Student: The target is a DUF2007 domain-containing protein from Bacteroidota, or possibly one domain of it.

Its sequence is: MENENWVKVFSSNQEYLVEITKSILQDEDIDAVIINKKDSAYLFGECELYVEKENALVALNLISKIESE

The starting binder is this nanobody: QVQLVESGGGSVQAGGSLRLSCAASGSDIRKYNFGWFRQAPGKEREGVAALIAVGGSTYYANSVKGRFTVSLDNAKNTVYLQMNSLKPEDTALYYCAARRFGLKITINPEKYSYWGQGTQVTVSA

Predicted starting complex, target first:
């Protein structure tokens, strides 16, 4: 999916991490969409999280804190 | 934002057990890492145990390791501290605290943003 307004900011094979990350972004008023690519091919792929382009830097900053803290 | 209410404190004799509860409300508890802290009169607040709600990772201060167990009941939105083999030096005001979810676990009180009011534990000789 090549929606130019939406960019991938996070992915994980642990679906619960993607769900929690989405919830954290939404608490900060950042709309986020999950695309679960694990269901599309032979147990390969990851669960992916997308935000609108204008929110990407703020989202990446929040995600960086989750990973480093 | 998350709100925390501790309960379960009381008086016990040395060697006894108590279970503290920390009821969490106002937010999804999976978004937080939790810790138990304590402060004895005239001493600095110190970390006792910590838990990442998602995945269940735990960490314990050396002074309580093997005696205390932190756990979580997702259905009740409650974090527990099971305290066994209690000693007089465990006497303190015990606090439940939370910080936003992160992958690193810590018992450093400066990292925690949300605090309960505390519950008193008194262990007599």
């Amino acid at each position: 999916m090549e929606n130019e307004n939406w960019v991938k900011v996070f992915s994980s094979n642990q679906e619960y991490l993607v769900e929690i990350t989405k919830s954290i972004l939404q608490d900060e008023d950042i709309d986020a969409v999950i695309i679960n690519k694990k269901d599309s091919a032979y147990l390969f792929g990851e669960c992916e999280l997308y935000v609108e382009k204008e929110n990407a830097l703020v989202a990446l900053n929040l995600i960086s804190k989750i990973e480093s803290e | 934002q998350v709100q925390l209410v501790e309960s379960g404190g009381g008086s016990v004799q040395a060697g006894g057990s108590l279970r503290l509860s920390c009821a969490a409300s106002g937010s999804d508890i999976r978004k937080y890492n939790f810790g138990w802290f304590r402060q004895a009169p005239g001493k600095e607040r110190e970390g006792v145990a910590a838990l990442i709600a998602v995945g269940g990772s735990t960490y314990y201060a050396n002074s309580v390791k093997g005696r205390f167990t932190v756990s979580l009941d997702n259905a009740k939105n409650t974090v527990y501290l099971q305290m066994n083999s209690l000693k007089p030096e465990d006497t303190a005001l015990y606090y439940c605290a939370a910080r936003r979810f992160g992958l690193k676990i810590t018992i450093n009180p400066e990292k925690y943003s949300y605090w309960g009011q505390g519950t008193q534990v008194t262990v007599s000789a």

Where on the target does it sit?

Tutor: On a mostly helical surface. The target's Tyr16, Leu17, Ile20, Ile24 and Ile66 form a hydrophobic patch, bordered by Ser23, Asp27 and the chain's end, including Lys65, Glu67, Ser68 and Glu69. Numbering is sequential along each chain, not by an antibody scheme. The structures and all effects on binding are a prediction model's guesses, presumably reasonable but not measured.

Student: What does L103D do in the binder's CDR3?

Tutor: Leu103 lies against the target's Glu67 and makes backbone hydrogen bonds with Ile66 and Glu69. The swap is predicted to weaken binding. The design has no reliable pose, but aspartate probably sits badly beside two glutamates and a hydrophobic patch.

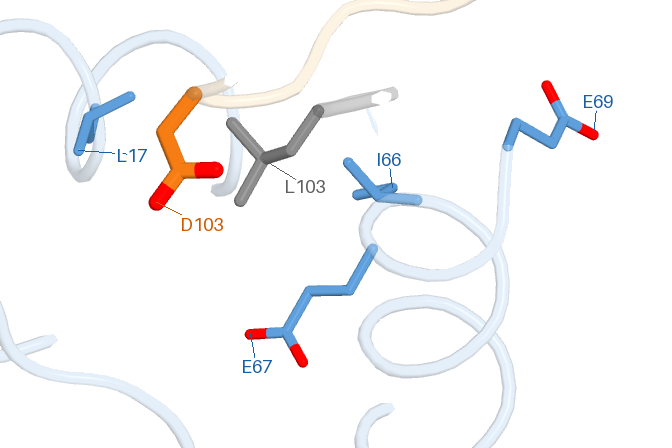
L103D with target Leu17, Ile66, Glu67 and Glu69; in close-ups the old side chain is gray, the new one orange and target residues blue. Only one of the repeated predictions is pictured each time, with dashes for its possible hydrogen bonds; a bond that most other predictions lack is treated as absent in the text.

Student: And S57R, in CDR2?

Tutor: Ser57 has no steady contact with the target, and computed binding stays about the same. Arginine finds no partner either. Elsewhere, binder Leu103 gains contact with target Leu17, while binder Arg99 loses its salt bridge to Glu69. The starting design remains the parent, the best so far on which each swap is made.

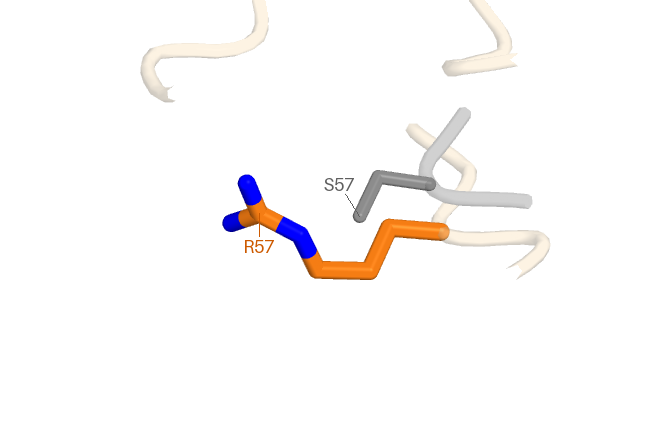
S57R, with no target residue near enough to draw.

Student: What about F101I in CDR3?

Tutor: Phe101 covers the target's Leu17, Ile20, Ile24 and Ile66. This design is a poorer predicted binder and cannot be placed with confidence. Isoleucine is hydrophobic too, so its smaller size or its branching near the backbone may be the problem.

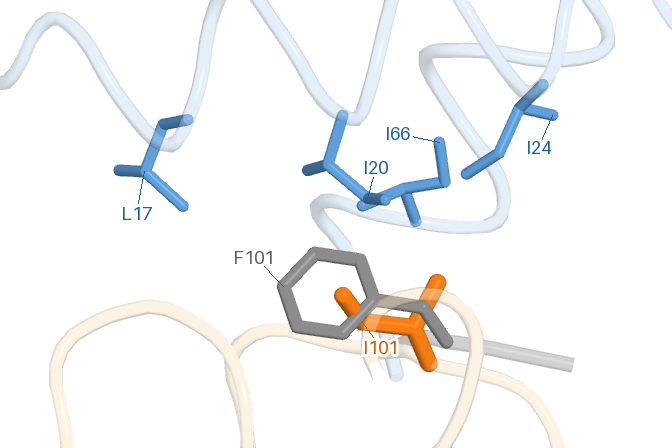
F101I with target Leu17, Ile20, Ile24 and Ile66.

Student: How does K31R/L103Y fare?

Tutor: Lys31, in CDR1, hydrogen-bonds to the target's Ser23, touches Ile24 and forms a salt bridge with Asp27; Leu103 holds the target's chain end. Together the swaps are expected to reduce affinity. No dependable pose emerges. Either larger side chain might fit badly, and their effects cannot be separated here.

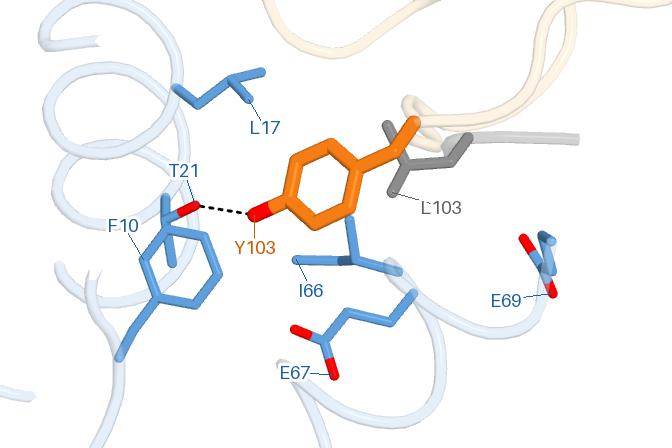
L103Y with target Phe10, Leu17, Thr21, Ile66, Glu67 and Glu69.

Student: What happens with V54M in CDR2?

Tutor: Val54 rests on the target's Tyr16 and Ile20. Predicted binding hardly changes, so the parent stays. The pose becomes uncertain, leaving it unclear whether methionine keeps those contacts.

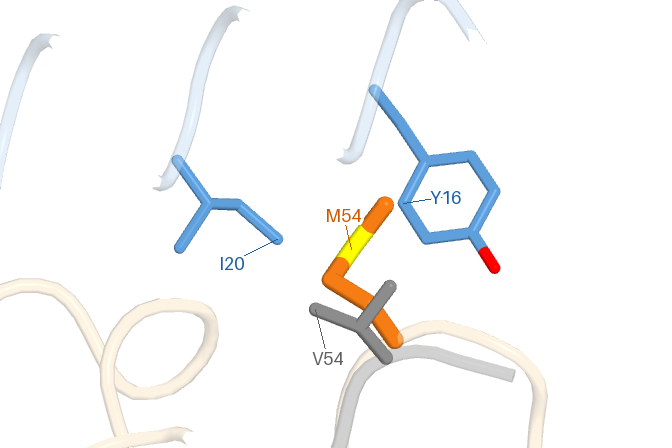
V54M with target Tyr16 and Ile20.

Student: And K104S in CDR3?

Tutor: Lys104 lies along the target's Ser68 and Glu69, hydrogen-bonding to the backbone of both. Serine is expected to hurt. There is no trustworthy pose, but such a short side chain presumably gives up lysine's packing, as well as its attraction to the acidic chain end.

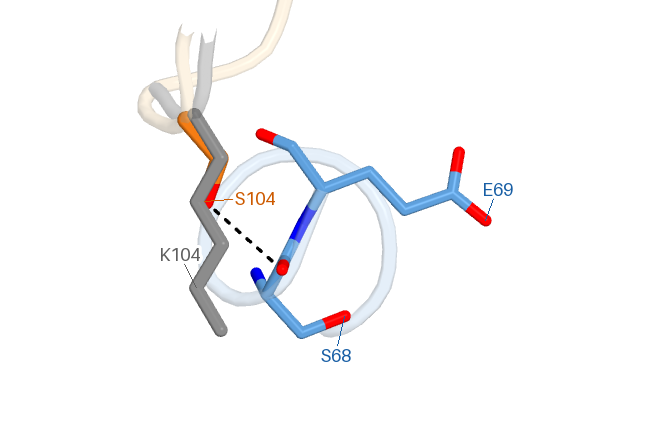
K104S with target Ser68 and Glu69.

Student: What does G102S do in the same loop?

Tutor: Gly102 only grazes the target's Ile66 and Glu69. Computed binding is about level, and the swap is not kept. The binder's placement is unsettled, so serine's contacts are unknown.

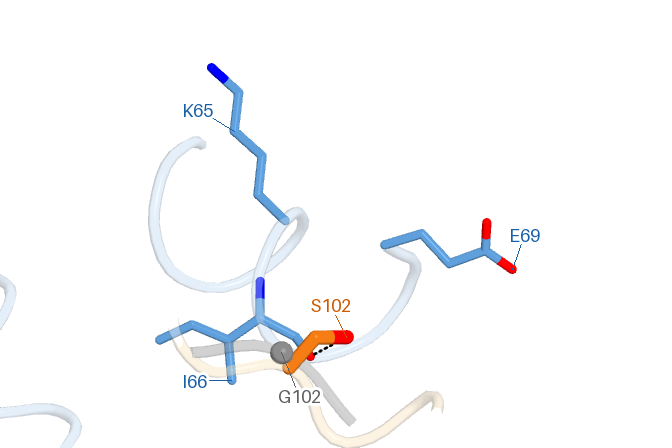
G102S with target Lys65, Ile66 and Glu69.

Student: How about R99K, also in CDR3?

Tutor: Arg99 forms a salt bridge with the target's Glu69. The swap is predicted to strengthen binding, and this design becomes the parent. Lysine keeps the positive charge but only brushes Glu69, so the contacts do not explain the gain.

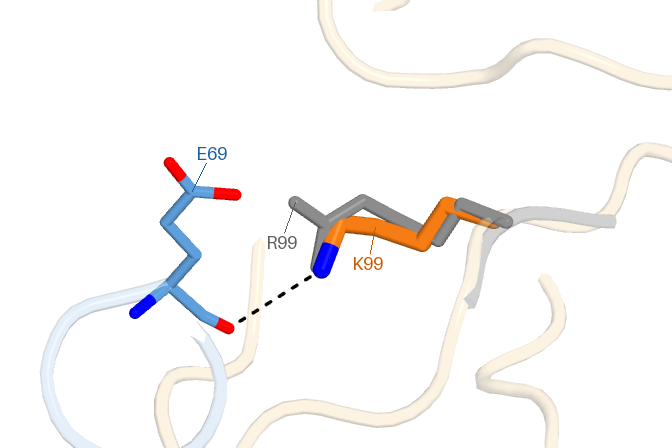
R99K with target Glu69.

Student: With Lys99 in place, what does F101L do?

Tutor: Phe101 again starts out against the target's Leu17, Ile20, Ile24 and Ile66. Computed binding goes up, and the swap is carried forward. Leucine touches just Ile24 and Ile66, but relative to the parent, binder Lys31 gains contact with target Ile24, and binder Leu103 with target Leu17. Perhaps leucine lets its neighbours settle closer. Isoleucine is the same size and is predicted to hurt in the starting design, so shape seems to matter.

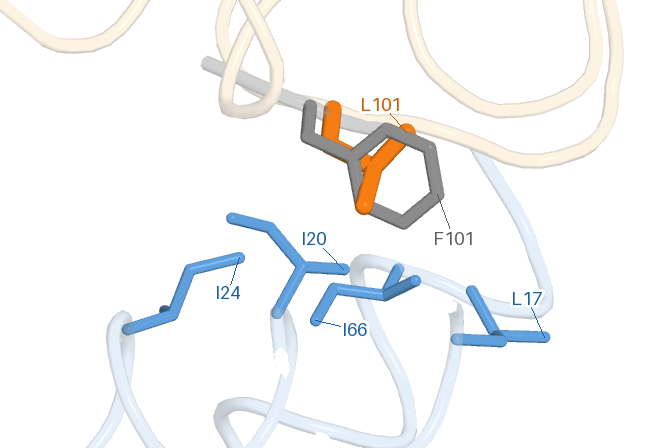
F101L with target Leu17, Ile20, Ile24 and Ile66.

Student: What about D28G in CDR1?

Tutor: Asp28 scarcely reaches the target's Ile20. The design is a far poorer predicted binder, with no reliable pose. So faint a contact cannot explain that. Aspartate may support the loop's shape, which flexible glycine could loosen.

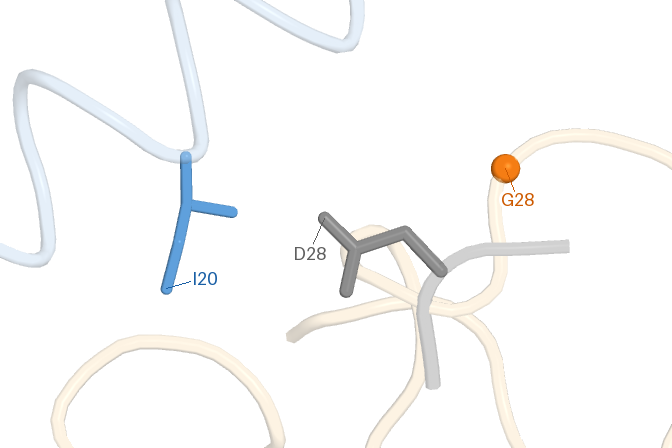
D28G with target Ile20.

Student: And R30M/G55L?

Tutor: Arg30, in CDR1, leans on the target's Ile20, while Gly55, in CDR2, just skims Tyr16. The pair is expected to enhance affinity greatly, giving a new parent. Met30 contacts both Tyr16 and Ile20, and binder Leu55 and Val54 both reach target Leu17. Fuller burial of the hydrophobic patch is the likely reason, though neither swap can be credited alone. The gain comes despite binder Arg100 now lying near the target's Lys65, which is also positive.

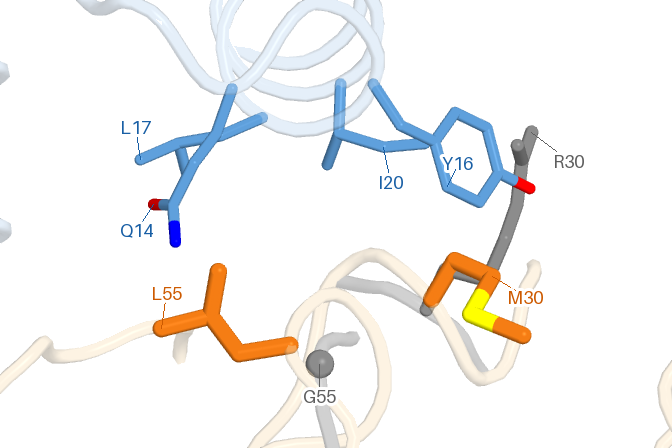
R30M/G55L with target Gln14, Tyr16, Leu17 and Ile20.

Student: What does V54I do on that parent?

Tutor: Val54 now touches the target's Tyr16, Leu17 and Ile20. Computed binding goes down. Isoleucine loses Leu17, and binder Met30 loses Tyr16, although binder Lys31 gains Ile20. The extra bulk may disturb the packing around Met30 and Leu55; the neutral prediction for methionine here comes from a parent with neither.

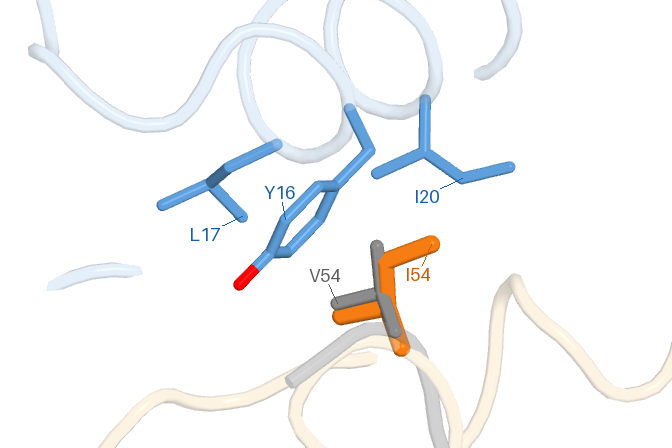
V54I with target Tyr16, Leu17 and Ile20.

Student: How does L101Q fare?

Tutor: Leu101 sits against the target's Ile24 and Ile66. Glutamine is predicted to weaken binding sharply. No convincing pose results, but a polar amide would probably shed water there without finding hydrogen-bond partners.

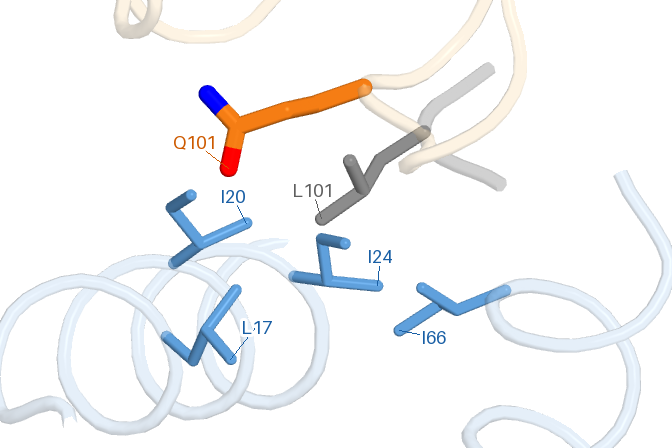
L101Q with target Leu17, Ile20, Ile24 and Ile66.

Student: And K31I/L101D?

Tutor: Lys31 engages the target's Ser23, Ile24 and Asp27, and Leu101 its Ile24 and Ile66. This is a much poorer predicted binder, and its placement is uncertain. Isoleucine cannot make lysine's hydrogen bond or salt bridge, and aspartate brings a charge to the hydrophobic patch. Either or both could be responsible.

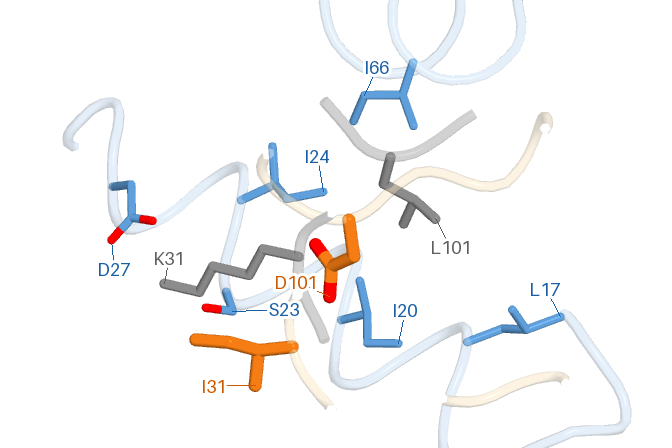
K31I/L101D with target Leu17, Ile20, Ser23, Ile24, Asp27 and Ile66.

Student: What about K31R alone?

Tutor: Lys31 bonds with the target's Ser23 and Asp27 while resting against Ile24. The swap is expected to reduce affinity. Arginine keeps the hydrogen bond and salt bridge but loses Ile24, which suggests that lysine's packing matters along with its charge.

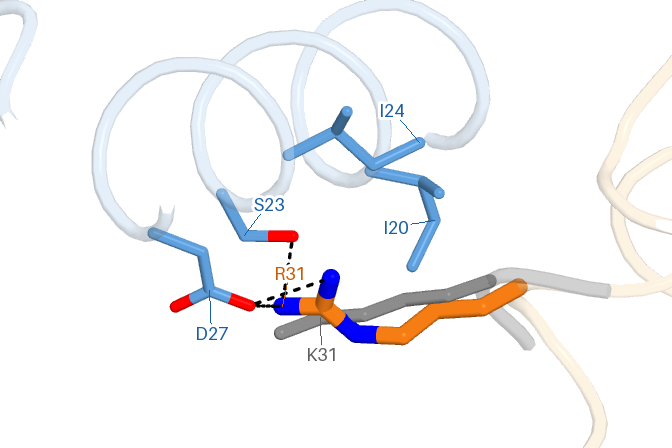
K31R with target Ile20, Ser23, Ile24 and Asp27.

Student: What happens with D28S/G102R?

Tutor: In this parent, Asp28 has no steady target contact, and Gly102 lightly touches the target's Ile66 and Glu69. Computed binding goes down steeply. Ser28 makes no steady contact either, while Arg102 lies against Lys65, Ile66 and Glu69 and hydrogen-bonds to the backbone of Lys65. Binder Arg100 is no longer close to that lysine, but Leu103 loses its backbone bond to target Glu69, and Lys104 its packing against Ser68. Arginine may displace the target's chain end, or losing Asp28 may unsettle CDR1, as D28G suggests; the pair leaves this open.

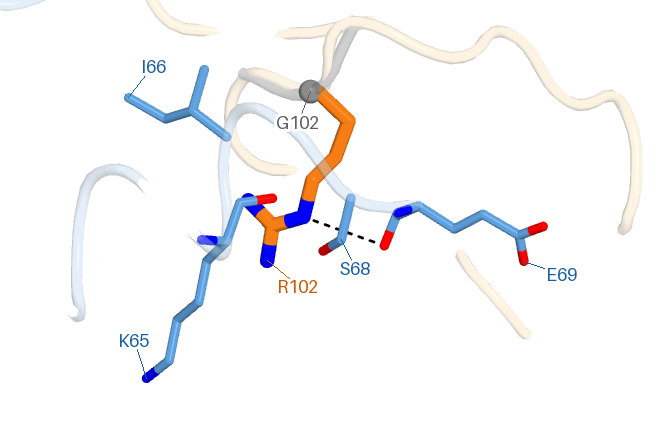
G102R with target Lys65, Ile66, Ser68 and Glu69.

Student: Which design is best overall?

Tutor: The one carrying R30M/G55L/R99K/F101L. It is a far better predicted binder than the start, with a confidently modelled interface.

Its sequence is: QVQLVESGGGSVQAGGSLRLSCAASGSDIMKYNFGWFRQAPGKEREGVAALIAVLGSTYYANSVKGRFTVSLDNAKNTVYLQMNSLKPEDTALYYCAAKRLGLKITINPEKYSYWGQGTQVTVSA

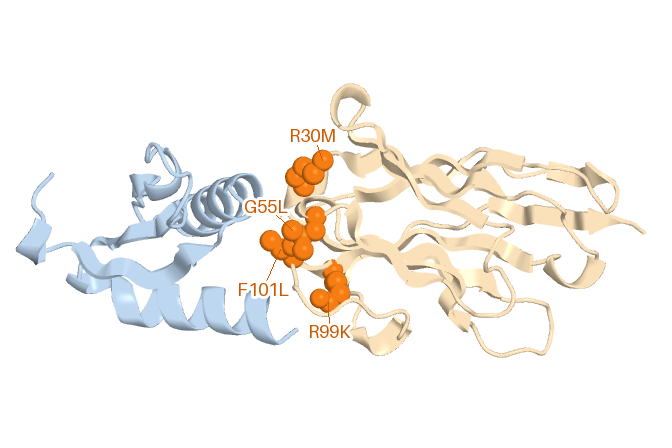
The whole final complex, with the target pale blue, the binder pale orange and side chains that differ from the start as orange spheres.

Student: So what does this target want from a binder?

Tutor: The predictions favor well-fitted hydrophobic side chains over its patch: binder Met30, Val54 and Leu55 across the target's Tyr16, Leu17 and Ile20, and binder Leu101 on Ile24 and Ile66. At the edges, they favor binder Lys31 against Ser23, Ile24 and Asp27, with Leu103 and Lys104 holding the target's chain end through packing and backbone hydrogen bonds. They also prefer the binder's Lys99 and Asp28, for reasons the contacts do not show.

They disfavor a polar residue at binder position 101, aspartate at 103 and serine at 104. Even conservative swaps, such as isoleucine at 54 or 101 and arginine at 31, are expected to hurt, so side-chain shape appears to count alongside chemistry.